Minibinder variants against a Lactobacillaceae phosphorylase

The surface this binder covers on a Lactobacillaceae phosphorylase consists of the edge of a β-strand and the flanking helices from the two ends of the target sequence. The binder, 88 residues long, pairs its first strand with that edge.

Target sequence, possibly a single domain: MLDWLISYGVEQVLAFGNAGALIDLPENAMLISIRALRDEGTSFHYIKPGQFVDLQSAFLDQIEDILNELGQTYAEITTWTTDGFFRETPRKVKEFRQLGAAMVEMECAGMAACAQFRKIDFAPILFAADSLADVLHYDYRSWGAQAHRLGLGIGAQVLAKL

Starting binder: SGIFDLFAPHPDNQVSIIASDYDSDNPDEGVEVIPPESDSPDDLDKAFAKLKKQAGGDEEVIKALEELKSKIKPERLPNGKVKFVLVR

Predicted structure:
């Protein structure tokens, strides 16, 4: 996905997606991932081994400045990126929460690692699922519908001010 | 299976790609791509018509899309193709 966008000559990517909440968060809370814990293989193809990918950057600061100008409420969080979402156990959930993860999803670490390797700007904005119980029982394929409309609106407003 | 809306501004304020929610189980519905060199100024109108359909009647999303579109202007290239530029 990100590699074919880079083939079109893009240098900045603003991404919006839905993610499972690991802590108690308001419905549709907007969350900016500043760090992604690596429980997946994709990021290891792009950057050296490590526990996380750091997403903090001047581009992320610019996005946050625009969100503040727009009066949008958000929080900075650590996400857990995993390629084994349906194989998660309560023990693994507890472990990653203890490492500081507030959210779980399947792409942020890989996308951020690719962006760092290719030297492009990348910022992911996540929208929280309704509850922690939804993370364990929810069909993740339907998570995109609500985040899609929220991301489309906010993304258009942010892009207009870049 | 990650599904993200992707907005890809260009260094010279060019708008090359407006991507919407991509679903691997339903790939025909989600992704709008405007190439860096477009054949027609109409391609912007077609992309935004599809994005507005995905807004599901949400008036605030439609307004945001229309405001963004109003800031994007076609620019003819020497080869006769068109690029779309975000005007501040």
């Amino acid at each position: 996905m990100l590699d074919w966008l880079i083939s079109y000559g893009v240098e900045q990517v603003l991404a919006f997606g839905n993610a499972g909440a690991l802590i108690d968060l308001p419905e549709n809370a907007m969350l900016i991932s500043i760090r992604a814990l690596r429980d997946e293989g994709t990021s290891f193809h792009y950057i050296k081994p490590g526990q996380f990918v750091d997403l903090q950057s001047a581009f992320l600061d610019q996005i946050e400045d625009i969100l503040n100008e727009l009066g949008q409420t958000y929080a900075e969080i650590t996400t857990w990126t995993t390629d084994g979402f349906f194989r998660e156990t309560p023990r693994k959930v507890k472990e990653f929460r203890q490492l500081g993860a507030a959210m779980v999803e399947m792409e942020c670490a890989g996308m951020a690692a690719c962006a760092q390797f290719r030297k492009i700007d990348f910022a992911p904005i996540l929208f929280a699922a309704d509850s922690l119980a939804d993370v364990l029982h929810y069909d993740y394929r339907s998570w995109g519908a609500q985040a899609h409309r929220l991301g489309l609106g906010i993304g258009a407003q942010v892009l207009a001010k870049l | 299976s990650g599904i993200f809306d992707l907005f890809a501004p260009h260094p010279d304020n060019q708008v090359s790609i407006i991507a919407s929610d991509y679903d691997s189980d339903n790939p025909d519905e989600g992704v709008e791509v405007i190439p860096p060199e477009s054949d027609s100024p109409d391609d912007l109108d077609k992309a935004f018509a599809k994005l507005k359909k995905q807004a599901g009647g949400d008036e605030e999303v439609i307004k945001a899309l229309e405001e963004l579109k109003s800031k994007i202007k076609p620019e003819r290239l020497p080869n006769g193709k068109v690029k779309f530029v975000l005007v501040r």

All structures and binding outcomes here are computed predictions, not measurements. Each variant is made from the reference, the best design so far, and compared with it. Changes carry forward only when a variant becomes the reference.

The first variant has leucine in place of Val61, which sits in the binder's second helix against target Leu152 and Gly153. It is predicted to be an inferior binder. Leucine keeps target Leu152 but trades Gly153 for Arg149, so the shorter valine may fit this spot better.

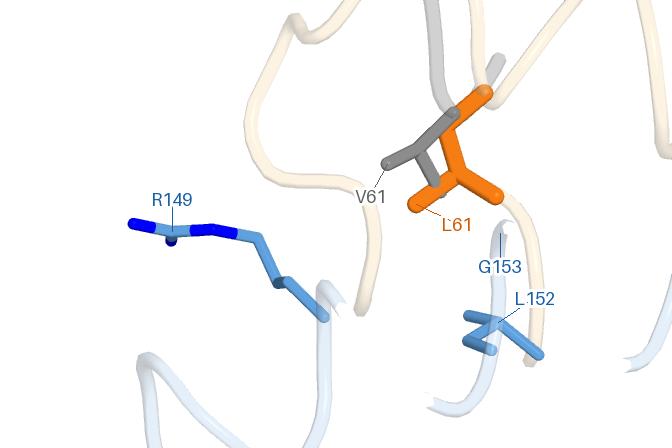
Leucine in place of Val61 near target Arg149, Leu152 and Gly153, with the old side chain gray, the new one orange and target residues blue. These views use one predicted model apiece and draw its polar contacts as dashes; the text follows the consensus of the predictions, so the two can differ.

Glutamate in place of Val33 alters a third-strand residue resting on target Trp4. This variant is modelled to engage the target about as tightly as the reference. Glutamate finds no lasting partner, while binder Ile17 picks up target Leu159. The valine contact appears dispensable.

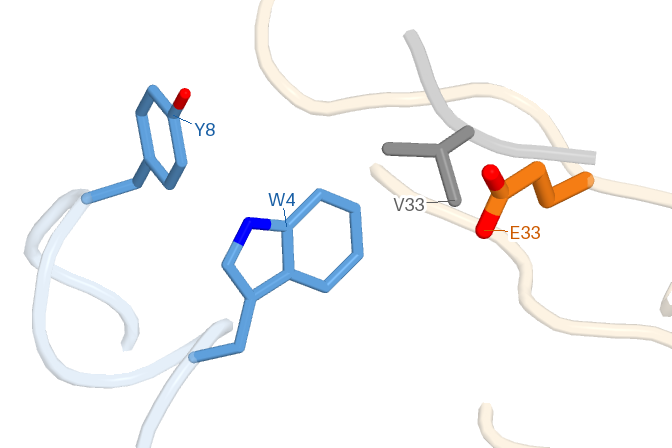
Glutamate in place of Val33, near target Trp4 and Tyr8.

Glycine in place of Leu6 removes a first-strand side chain touching target Met1, Leu5 and Ala15. The binder is expected to track the reference closely. Glycine only grazes the target strand, but new contacts elsewhere, including binder Phe7 with target Ala156, may compensate.

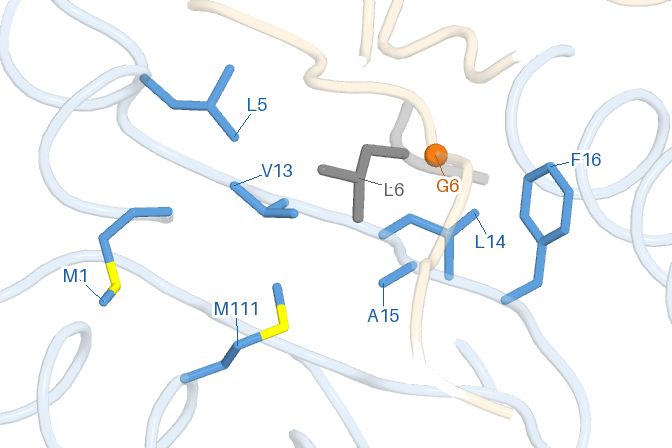
Glycine in place of Leu6, near target Met1, Leu5 and Ala15.

Next comes leucine in place of Phe7, whose backbone pairs with target Leu14 and whose ring lies among target Phe16, Leu152, Gly155 and Leu159. Predicted affinity is essentially unaltered. Leucine makes only glancing contacts, and binder Ser1 gains a hydrogen bond to target Glu107. The contacts do not explain why so much can be lost so cheaply.

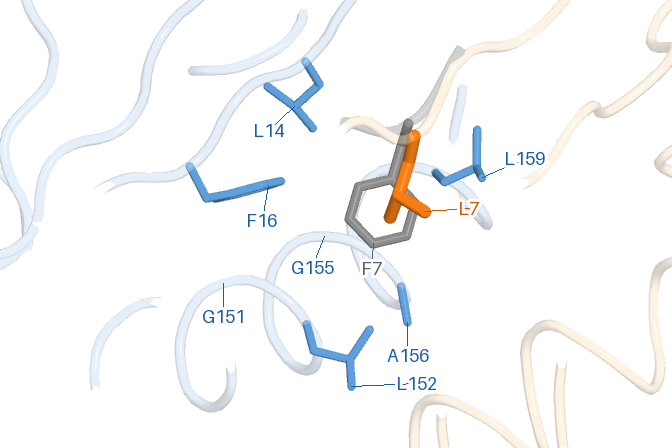
Leucine in place of Phe7, near target Leu14, Phe16, Leu152 and Leu159.

Glutamine in place of Leu51 changes a first-helix residue that just brushes target Leu152. With it installed, the binder is predicted to be inferior. Glutamine brushes the same residue, so the interface offers no explanation; a polar group may disturb the binder's own packing.

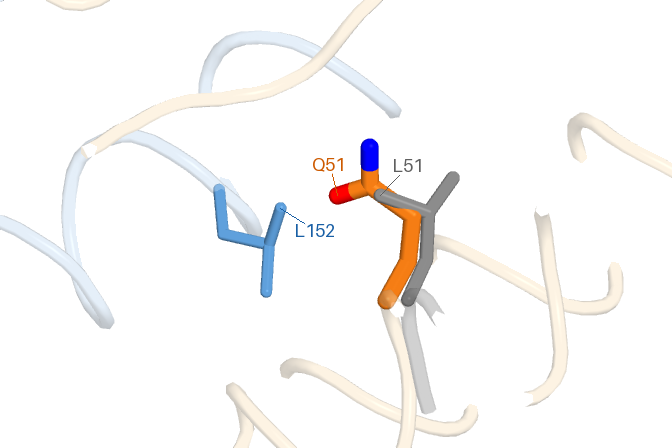
Glutamine in place of Leu51, near target Leu152.

In the same helix, leucine in place of Gln54 replaces a residue that leans on target His148 and hydrogen-bonds to it. This variant is modelled to bind far more tightly and becomes the reference. Leucine gives up the hydrogen bond but touches both His148 and Leu152 of the target, and covering that nonpolar surface probably outweighs the loss. Binder Ser1 also reaches target Glu105, and binder Gly2 hydrogen-bonds to target Asn18.

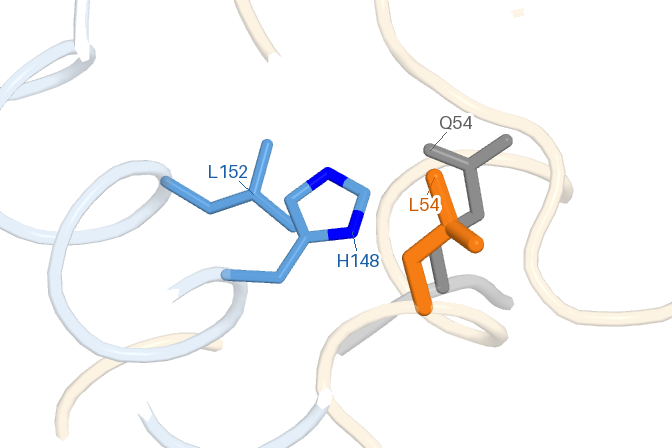
Leucine in place of Gln54, near target His148 and Leu152.

Alanine in place of Asp5 shortens a first-strand residue that hydrogen-bonds to target His148 and pairs with the backbone of target Phe16. The binder is expected to underperform the reference. The pairing survives, but the histidine contact goes, as do contacts from other binder residues to target Trp4 and Glu107. Although binder Phe4 gains target Gly151, the combined losses may account for the drop in this background.

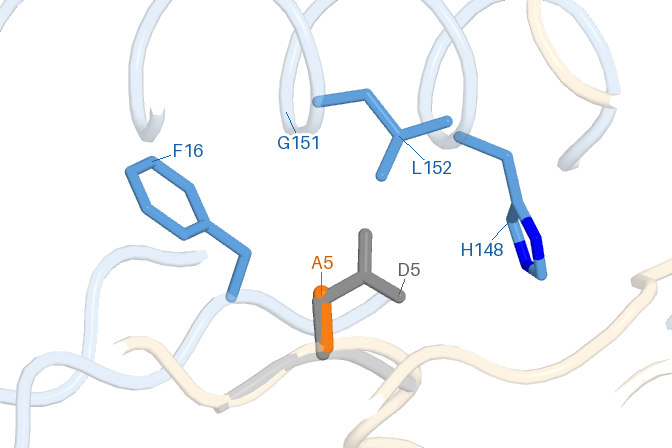
Alanine in place of Asp5, near target Phe16 and His148.

Lysine in place of Ile17 puts a charge in the second strand, where isoleucine touches target Leu159. Predicted affinity is severely compromised. The binder cannot be placed reliably on the target, so its new contacts are unknown. Burying a charge in nonpolar surroundings could upset either the interface or the binder's fold.

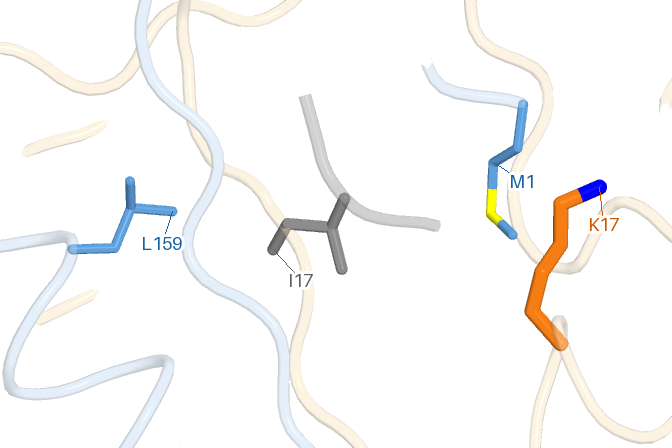
Lysine in place of Ile17, overlaid on the reference's pose, near target Met1 and Leu159.

One variant combines isoleucine in place of Phe7 with tryptophan in place of Val61. Both original residues lie against the target helix bearing Leu152. The result is predicted to be a far inferior binder. Isoleucine keeps the strand pairing but loses target Leu152, tryptophan spreads over target His148, Arg149 and Leu152, and binder Gly2 lets go of target Asn18. Crowding at binder position 61 would fit the earlier leucine result, but neither change is isolated.

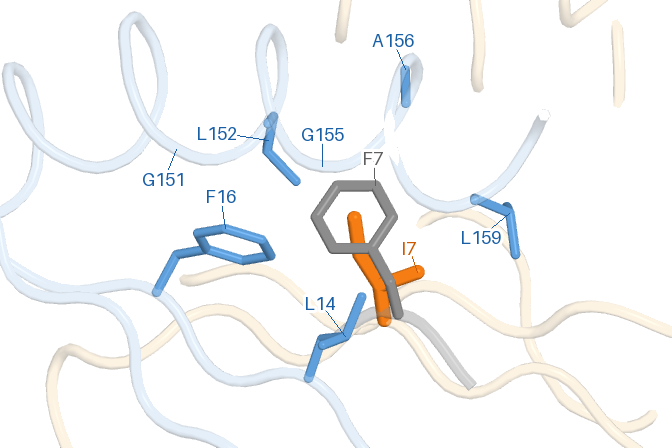
Isoleucine in place of Phe7, near target Phe16, Leu152, Gly155 and Leu159.

Leucine in place of Pro9 alters a first-strand residue lying against target Gln12, Leu159 and Leu162. This binder is modelled to engage more tightly and becomes the reference, keeping Leu54. The new residue still touches both target leucines and adds backbone hydrogen bonds with target Glu11 and Gln12. Proline has no amide hydrogen, so replacing it probably lets the strand pairing extend.

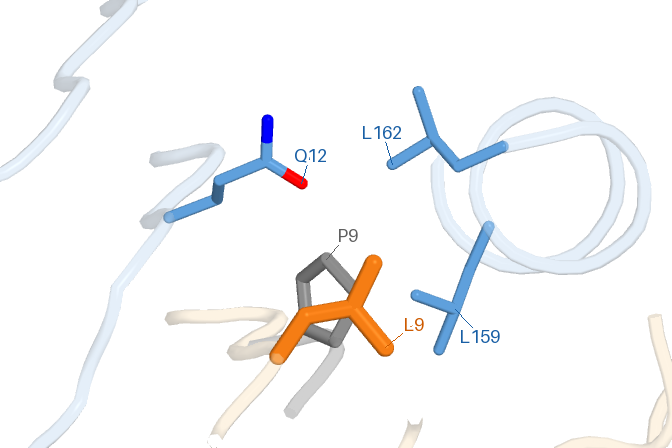
Leucine in place of Pro9, near target Gln12, Leu159 and Leu162.

Alanine in place of Asp5 now accompanies proline in place of Tyr22. The aspartate bonds to target His148, while the tyrosine, in a loop, touches target Ala145 and His148. Predicted binding stays close to the reference. Alanine loses the histidine, but proline keeps both of the tyrosine's partners, suggesting that the aromatic ring is unnecessary.

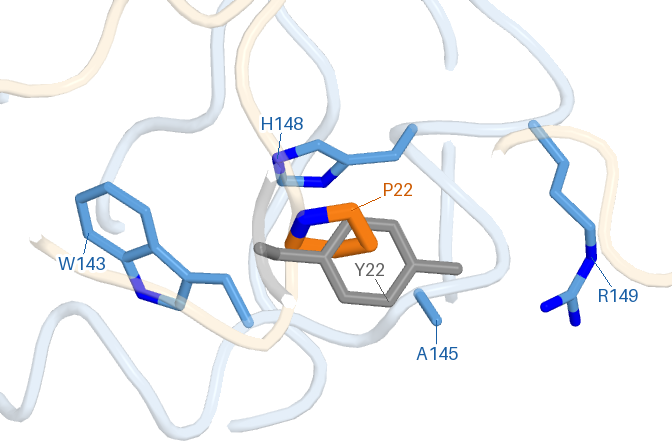
Proline in place of Tyr22, near target Ala145 and His148.

Methionine in place of Ser1, a terminal residue with no stable contact, is paired with alanine in place of Asp5, a partner of target His148. Computed affinity is about the same. Methionine reaches target Ala19, Phe85, Val135 and Trp143, and alanine again drops the histidine. Contacts from a flexible chain end may be worth little.

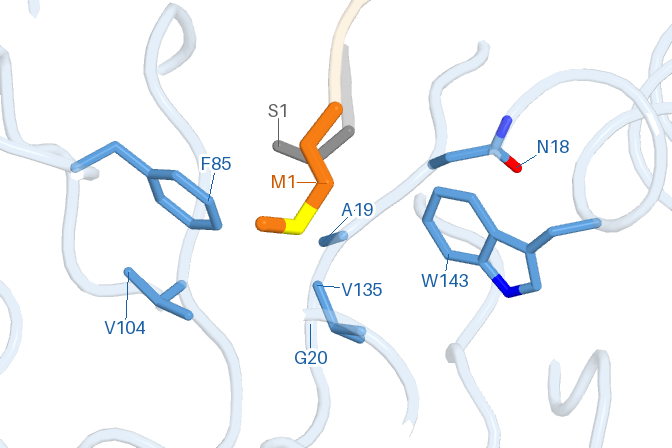
Methionine in place of Ser1, near target Ala19, Phe85, Val135 and Trp143.

Alanine in place of Asp5 is then tried alone on the Leu9 reference, where the aspartate still bonds to target His148. It is predicted to give an equivalent binder. Pairing with target Phe16 persists, and binder Phe4 gains target Gly151. The longer strand pairing may now cushion a change that was costly before.

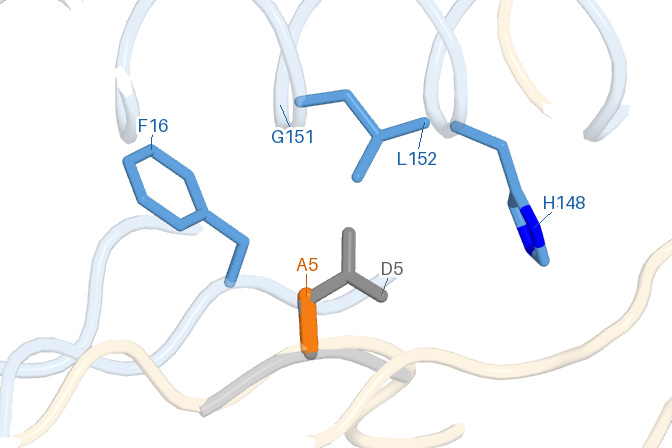
Alanine in place of Asp5, near target Phe16, His148 and Gly151.

Proline in place of Tyr22, by itself, removes the ring resting on target Ala145 and His148. The variant is modelled to bind about as tightly as the reference. This time proline holds no consistent contact, which suggests that this loop position contributes little.

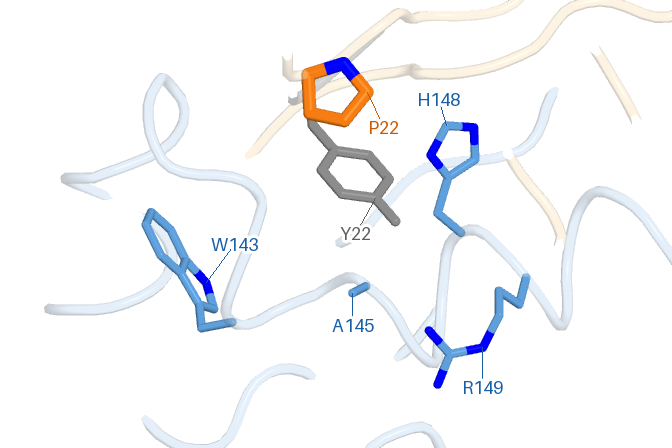
Proline in place of Tyr22, near target Trp143, Ala145 and His148.

Valine in place of Leu65 trims a second-helix residue that only skims target Ala156. The binder is expected to keep pace with the reference. Valine meets target Leu152, and either nonpolar side chain seems adequate.

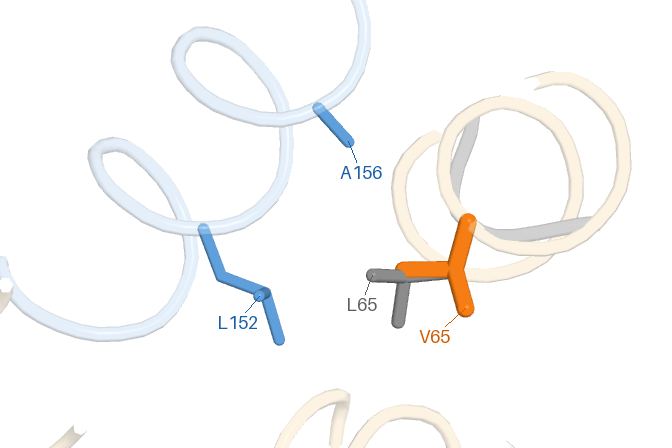
Valine in place of Leu65, near target Leu152 and Ala156.

Methionine in place of Ser1 returns alongside glutamate in place of Leu68. The serine has no regular partner, whereas the second-helix leucine covers target Ala156, Leu159 and Ala160. Predicted affinity is compromised. Methionine again finds target Phe85, Val135 and Trp143, while glutamate touches target Ala156 and Gln157. As methionine was tolerated earlier, a charge on this nonpolar patch is the likelier cause, though it is not tested alone.

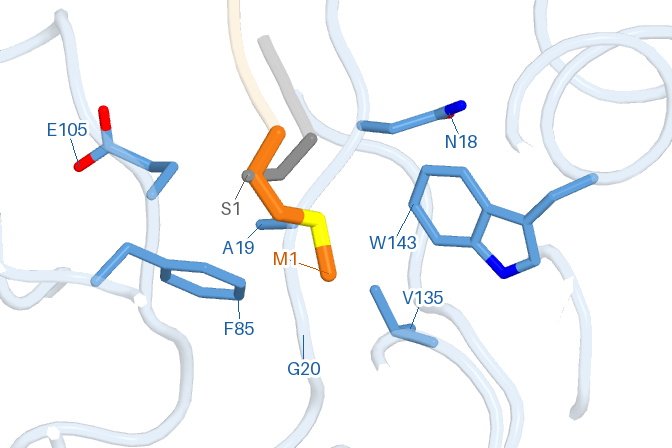
Methionine in place of Ser1, near target Phe85, Val135 and Trp143.

Leucine in place of Ile18 reshapes a second-strand residue touching target Met1, Trp4 and Leu5. The prediction is an equivalent binder. Leucine keeps the same partners, so this patch seems to accept either branching pattern.

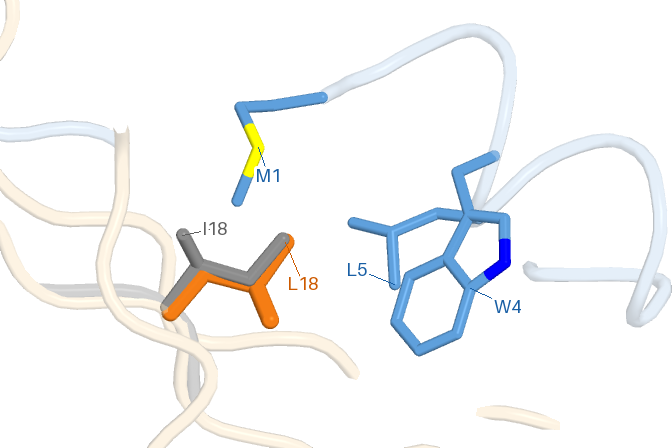
Leucine in place of Ile18, near target Met1, Trp4 and Leu5.

Alanine in place of Asp5 is combined with leucine in place of Gly30. The aspartate bonds to target His148, and the loop glycine scarcely reaches target Met1. This variant is modelled to engage more tightly and becomes the reference. Leucine settles against target Met1, alanine retains only its backbone pairing, and binder Ser20 now hydrogen-bonds to target His148. Alanine alone was neutral in this background, so the gain probably depends on the leucine's nonpolar contact, by itself or together with alanine.

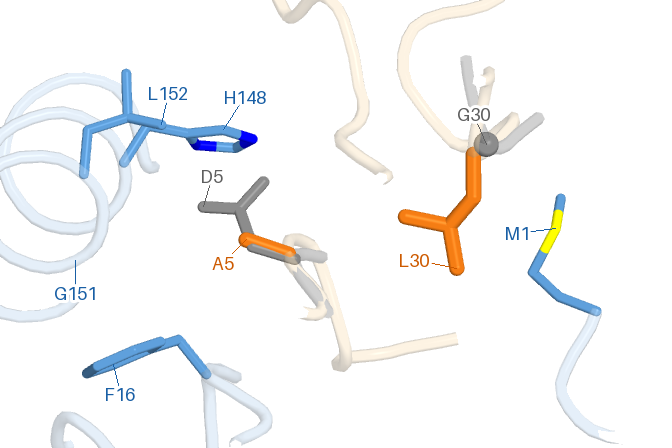
Alanine in place of Asp5 and leucine in place of Gly30, near target Met1, Phe16 and His148.

The best design overall carries Ala5, Leu9, Leu30 and Leu54. It is predicted to bind far better than the start, with a confidently modelled interface.

Final binder: SGIFALFALHPDNQVSIIASDYDSDNPDELVEVIPPESDSPDDLDKAFAKLKKLAGGDEEVIKALEELKSKIKPERLPNGKVKFVLVR

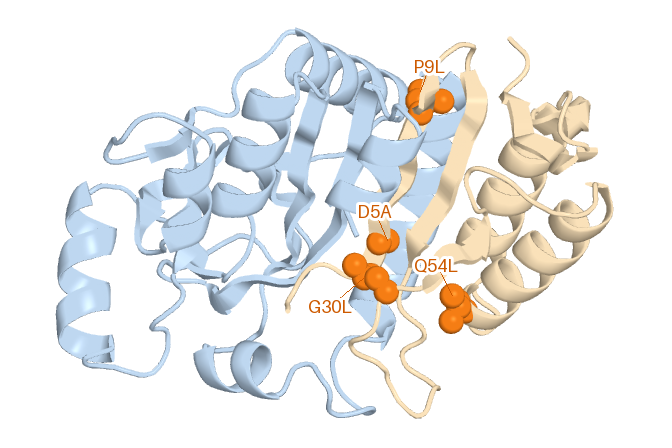
The final complex, with the target pale blue, the binder pale orange and side chains that differ from the start as orange spheres.

The predictions favor a binder whose backbone pairs along the target from Glu11 to Asn18, here through binder positions 2, 4, 5, 7 and 9, with leucine preferred to proline at 9. On one side, the target helix bearing Leu152 and Leu159 suits aliphatic partners, notably binder Leu54, Val61, Ile17 and probably Leu68. Binder Phe4 and Phe7 also lie against it, though leucine is tolerated at 7. On the other side, target Met1, Trp4 and Leu5 suit nonpolar residues at binder positions 18 and 30.

Binder positions 6, 22, 33 and 65 accept the changes tried, and alanine is acceptable at 5 once Leu9 is present. The predictions argue against lysine at 17, glutamine at 51 or 54, side chains larger than valine at 61 and, less certainly, glutamate at 68.